# Side-chain mutations in a minibinder against a Fibrobacter XRE-family regulator

The target was the XRE-family helix-turn-helix domain of a DNA-binding transcriptional regulator from Fibrobacter: MNIQAFLERTHQTGTELAAKLNVDGSAVSNWCKGKNTPKYTVCLQLLKMGAKIEEIFDEEAAETIKKDILTLQNTSKMTDSDCEEIVKRGMAKLLFQGNQTESNGI

The starting design was a 75-residue minibinder: SSEILSRFFIAFVFEELEEESENAGKGLKEIAKSAEEKGESEDEIEKKVEALFEKYGITREIMVRIVRKFMSLVQ

Predicted starting complex, target first:
Amino acid sequence: MNIQAFLERTHQTGTELAAKLNVDGSAVSNWCKGKNTPKYTVCLQLLKMGAKIEEIFDEEAAETIKKDILTLQNTSKMTDSDCEEIVKRGMAKLLFQGNQTESNGI
Amino acid sequence: SSEILSRFFIAFVFEELEEESENAGKGLKEIAKSAEEKGESEDEIEKKVEALFEKYGITREIMVRIVRKFMSLVQ
């Protein structure tokens, strides 16, 4: 939600960012105005470009995501086996739940 | 656990897996379609994911790297 902060610290315009993301030139402005939100794929591109979770999501969503990650780190040290389980089990869960999302999307 | 495996995290994992192996990414999409058509359980889907990862060389080391990369990005 606060993509403006990302633009400022990276010294780029909304139009420059839109070009890098291969989205419409007004898309970044619309996100800043709260008119729409970027898709998860665009959010991932932003993350890979160095955007922070709190710059991509609103404060409540960003805090929830960070708490979930911190909780995992605090309750157990993540072994290599834990990482493997999270990927395999998490992917299976998403693909299972994604049946509903795909039936709603085209 | 389900909270930690949020849709955002797993979407990140999916894209990283596609970068490691285009065939693994395609296979995951095929598993999703088959699961919807057949009404497969999470356990059945997980077995298919495991077999897919073995087939296309998605090793434990790769999965560890992906998880640690996400953790680094969200700090």

The site was largely helical. Binder helix 1 lay against target Tyr40, Leu44 and Lys48, and all four binder helices met the target stretch from Asp80 to Asn99. All structures and binding effects were computed, not measured, and may be mistaken. Each trial mutated the best design so far, called the template.

## Trial 1: E15K

Binder Glu15, in helix 1, touched target Leu44 and formed a salt bridge with Lys48. The E15K variant was predicted to bind as tightly as the template, which was retained. The pose shifted, and Lys15 met target Tyr40 and paired with Glu102, so new contacts may have offset the lost ones.

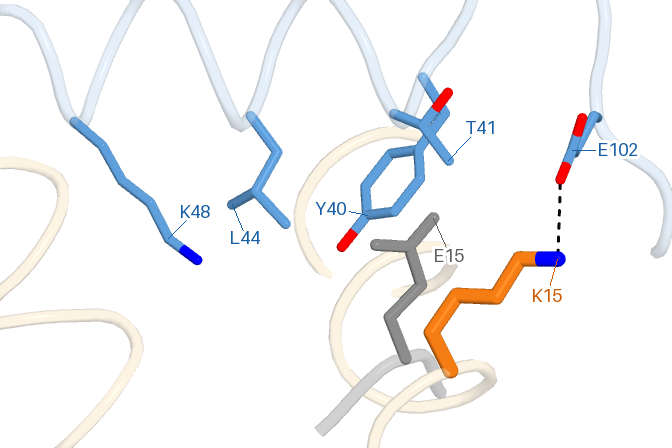
E15K near target Tyr40, Leu44, Lys48 and Glu102, with the old side chain gray, the new one orange and target residues blue. Dashes in these pictures mark polar contacts in a single prediction; the discussion ignores those that don't recur across predictions.

## Trial 2: F53E

Binder Phe53, in helix 3, rested against target Val87 and Lys88. In the prediction, F53E was a setback, and it was dropped. Glu53 only grazed those residues, suggesting that covering their nonpolar carbons mattered more than offering the lysine an opposite charge.

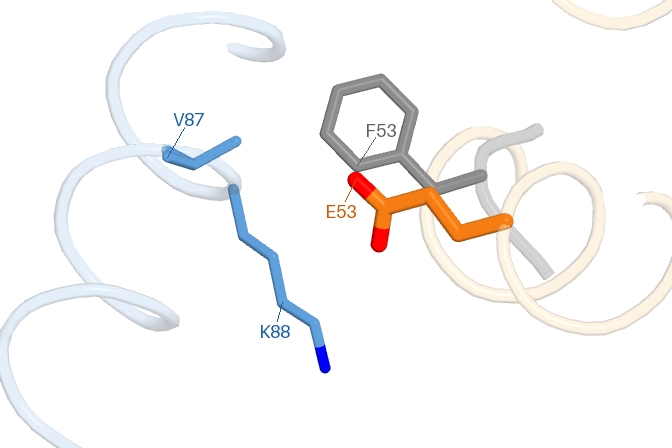
F53E beside target Val87 and Lys88.

## Trial 3: F8L

Binder Phe8, in helix 1, contacted target Tyr40, Cys43, Leu44, Leu47 and Phe57. With F8L, predicted affinity rose, and the variant became the template. Leu8 kept Tyr40, Leu44 and Phe57, while binder Ile4, Leu5 and Val13 gained target Phe57, Ile69 and Met91, respectively. The smaller hydrophobic side chain perhaps let the whole helix settle better.

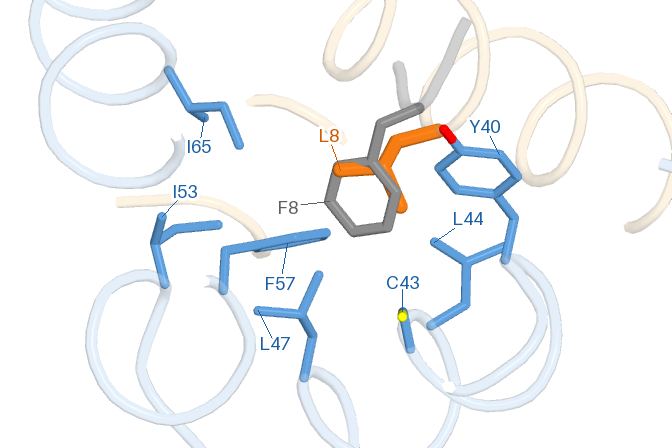
F8L among target Tyr40, Cys43, Leu44, Leu47 and Phe57.

## Trial 4: L8G

Binder Leu8 now lay against target Tyr40, Leu44 and Phe57. After L8G, the modelled binder held the target far more loosely, and leucine stayed. Gly8 scarcely reached target Tyr40 and Thr64, the pose moved, and binder Ile4 and Leu5 lost hydrophobic contacts. Glycine probably left the patch unfilled and may also have weakened the helix.

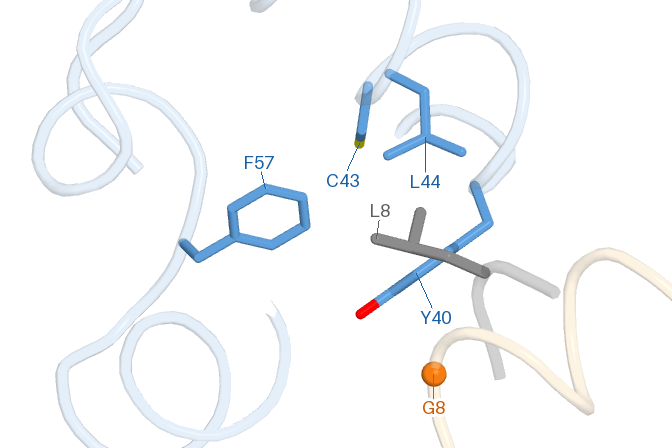
L8G near target Tyr40, Cys43, Leu44 and Phe57.

## Trial 5: M63W

Binder Met63, in helix 4, touched target Glu84, Val87 and Lys88. Carrying M63W, the computed complex appeared less stable, so the template stood. Trp63 kept Glu84 and Val87 but lost Lys88, possibly because a rigid ring followed this surface less well than flexible methionine.

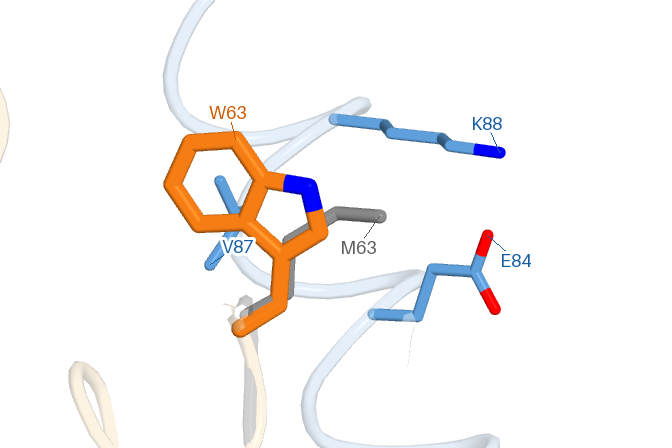
M63W beside target Glu84, Val87 and Lys88.

## Trial 6: S21D

Binder Ser21, in a loop, had no lasting contact with the target. S21D gave an equally tight predicted binder and was not adopted. Asp21 also made no stable contact, which probably explains why the added charge mattered little.

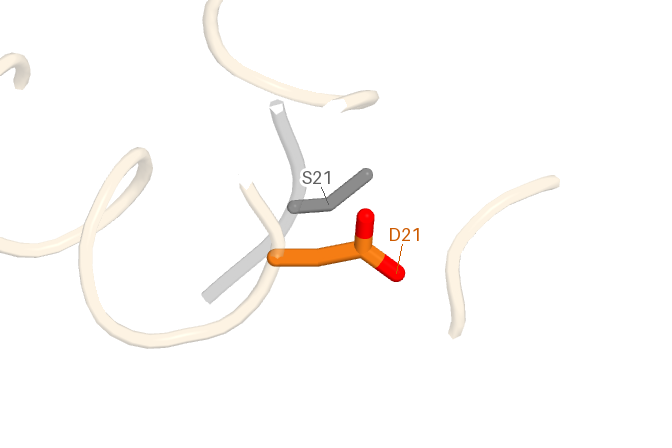
S21D, with no target residue close enough to be drawn.

## Trial 7: E42Q

Binder Glu42, in helix 3, lay along target Ala92, Lys93 and Phe96. E42Q was computed to be a neutral change and was set aside. Gln42 preserved these contacts, suggesting that the negative charge was dispensable despite the neighbouring lysine.

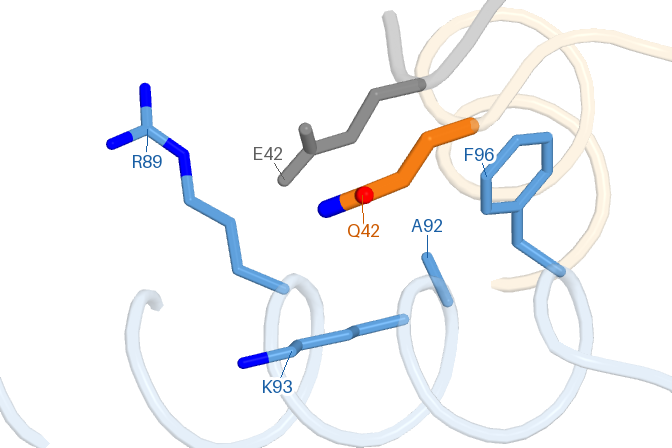
E42Q near target Ala92, Lys93 and Phe96.

## Trial 8: E42A

E42A replaced the same binder glutamate, which spanned target Ala92, Lys93 and Phe96. Predicted affinity fell, and glutamate was kept. Ala42 reached only Phe96. Together with the glutamine result, this implied that the position needed length more than charge.

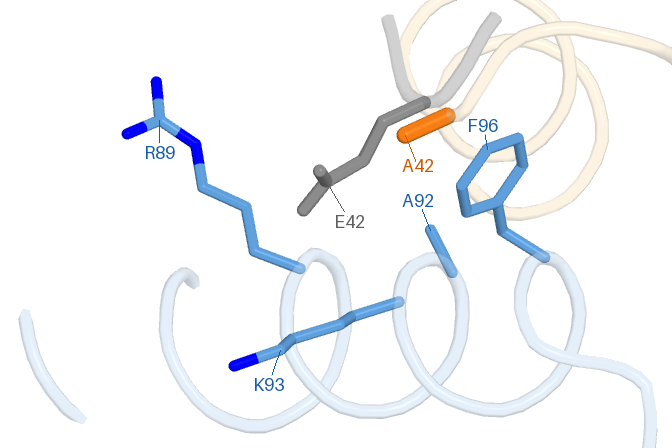
E42A near target Ala92, Lys93 and Phe96.

## Trial 9: R60N

Binder Arg60, in helix 4, contacted target Asp80, Ser81 and Glu84, forming a salt bridge with the last. After R60N, the binder was expected to grip far more loosely, and the mutation was discarded. Asn60 touched only Glu84, to which it hydrogen-bonded. A short, neutral amide apparently could not replace a long cation on this acidic surface.

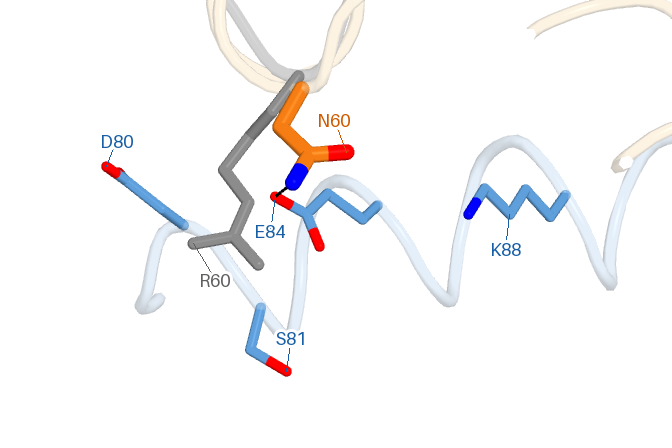
R60N facing target Asp80, Ser81 and Glu84.

## Trial 10: A11T

Binder Ala11, in helix 1, touched only the target's terminal Ile106. With A11T, the modelled complex appeared more stable, and the mutation joined F8L in the template. Thr11 met target Tyr40, Thr41 and Leu44, so its branched side chain plausibly filled space that alanine had left open.

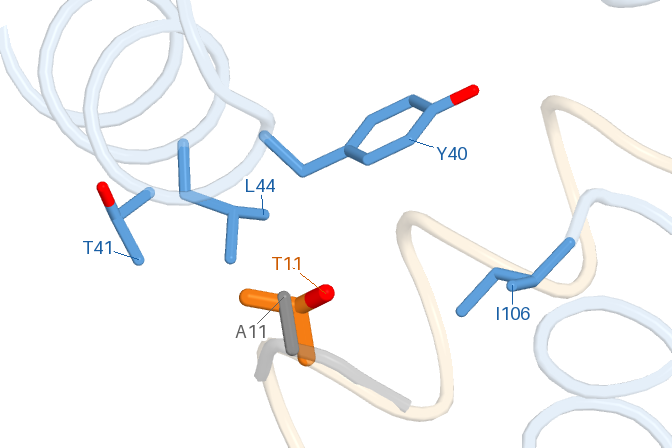
A11T near target Tyr40, Thr41, Leu44 and Ile106.

## Trial 11: S1L

Binder Ser1, at the amino terminus, brushed target Ala61, Thr64, Ile65 and Asp68. S1L produced a looser predicted binder and was not kept. Leu1 gained a hydrophobic contact with target Leu72, so the contacts did not explain the loss.

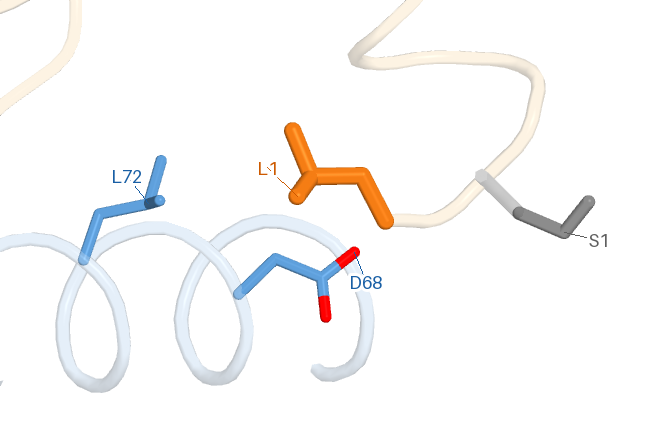
S1L near target Asp68 and Leu72, with the old binder laid onto the new pose.

## Trial 12: R7Q

Binder Arg7, in helix 1, leaned on target Tyr40 and Leu94. R7Q proved neutral in the model, leaving the template unchanged. Gln7 kept Tyr40 but lost Leu94, while binder Ala32 gained target Leu95. Arginine had formed no salt bridge, so its charge probably contributed little.

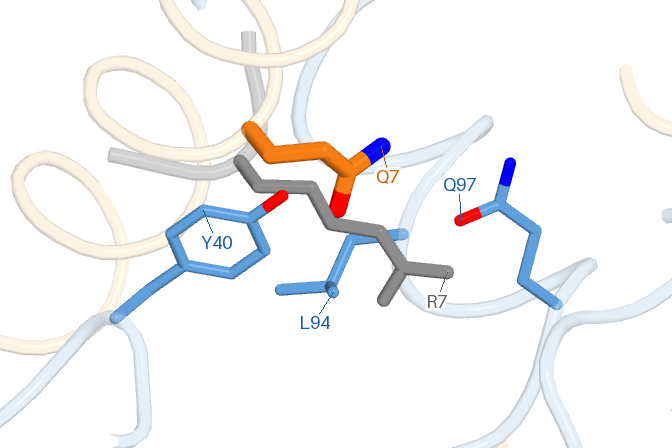
R7Q near target Tyr40, Leu94 and Gln97.

## Trial 13: F12V

Binder Phe12, in helix 1, covered target Leu44 and Lys48. For the F12V variant, computed affinity fell sharply, and phenylalanine remained. Val12 touched only Leu44, and binder Thr11 lost target Tyr40. Valine was probably too short to span the surface, and it also suits helices less well.

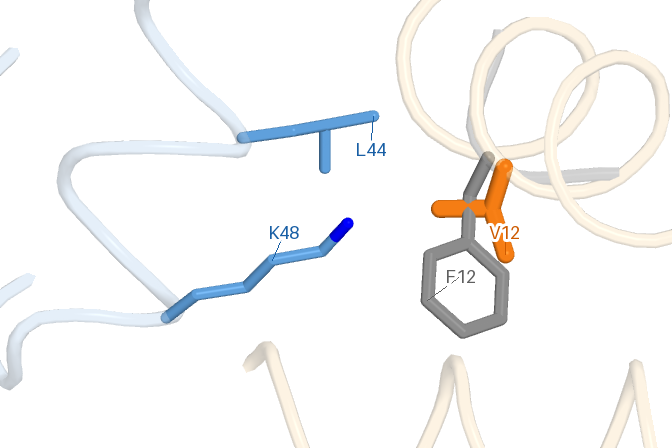
F12V beside target Leu44 and Lys48.

## Trial 14: L28W

Binder Leu28, in helix 2, contacted target Met91. After L28W, the binder was predicted to hold on more loosely, so leucine was retained. Trp28 added target Leu95, but binder Phe14 lost Met91 and binder Glu46 lost its salt bridge to target Arg89. The bulky ring may have displaced neighbouring contacts worth more than those gained.

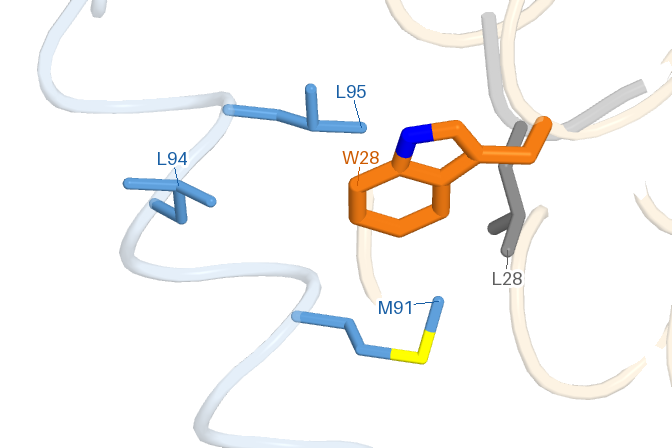
L28W near target Met91, Leu94 and Leu95.

## Trial 15: M71L

Binder Met71, in helix 4, touched target Leu72. Carrying M71L, the predicted complex appeared about as stable as before, and the template stood. Leu71 had no persistent target contact, suggesting that the original one contributed little.

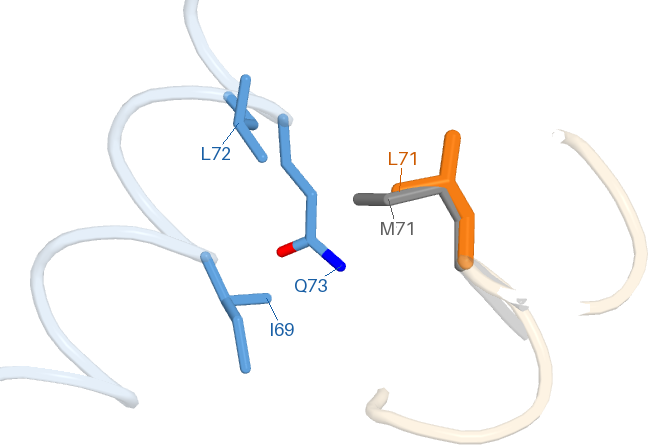
M71L near target Ile69, Leu72 and Gln73.

## Trial 16: F70K

Binder Phe70, in helix 4, made only glancing contact with target Leu44. F70K yielded a far looser predicted binder and was rejected. Lys70 met target Gln73, and binder Met71 lost target Leu72. These modest changes did not account for so large a loss; the ring may have supported the binder's own fold.

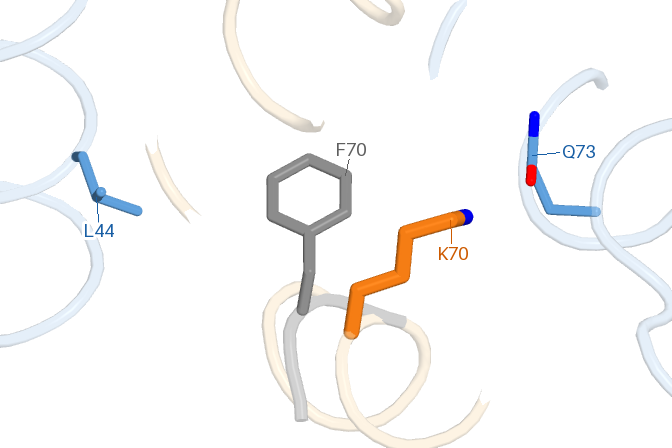
F70K near target Leu44 and Gln73.

## The final design

The best design carried F8L and A11T: SSEILSRLFITFVFEELEEESENAGKGLKEIAKSAEEKGESEDEIEKKVEALFEKYGITREIMVRIVRKFMSLVQ

It was predicted to bind far better than the starting design, and its interface was modelled with confidence.

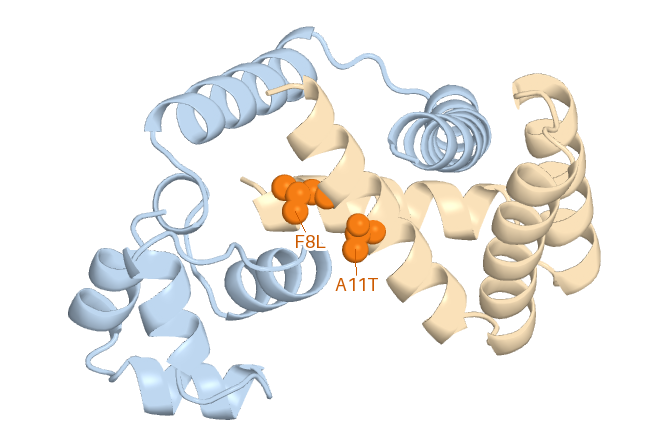
The final complex, with the target pale blue, the binder pale orange and side chains that differ from the start as orange spheres.

## What the target wants from a binder

The predictions favored closely fitted side chains on binder helix 1, against the target surface around Tyr40, Leu44 and Phe57. Position 8 did best with a medium-sized hydrophobe, leucine surpassing both phenylalanine and glycine. Position 11 preferred threonine to alanine, and position 12 preferred a large ring reaching target Lys48.

Along the target helix from Asp80 to Phe96, the models favored a long cation at binder position 60, facing Asp80 and Glu84. They also favored phenylalanine at 53 and flexible methionine at 63 over target Val87 and Lys88, leucine at 28 against target Met91, and a long side chain, charged or not, at 42.

The mutations tried at binder positions 7, 15, 21 and 71 made little predicted difference. The predictions argued against shortening the side chains at 12, 42 and 60, placing tryptophan at 28 or 63, or putting leucine at position 1. They likewise disfavored exchanging binder Phe53 or Phe70 for a charged residue, even though Phe70 hardly met the target.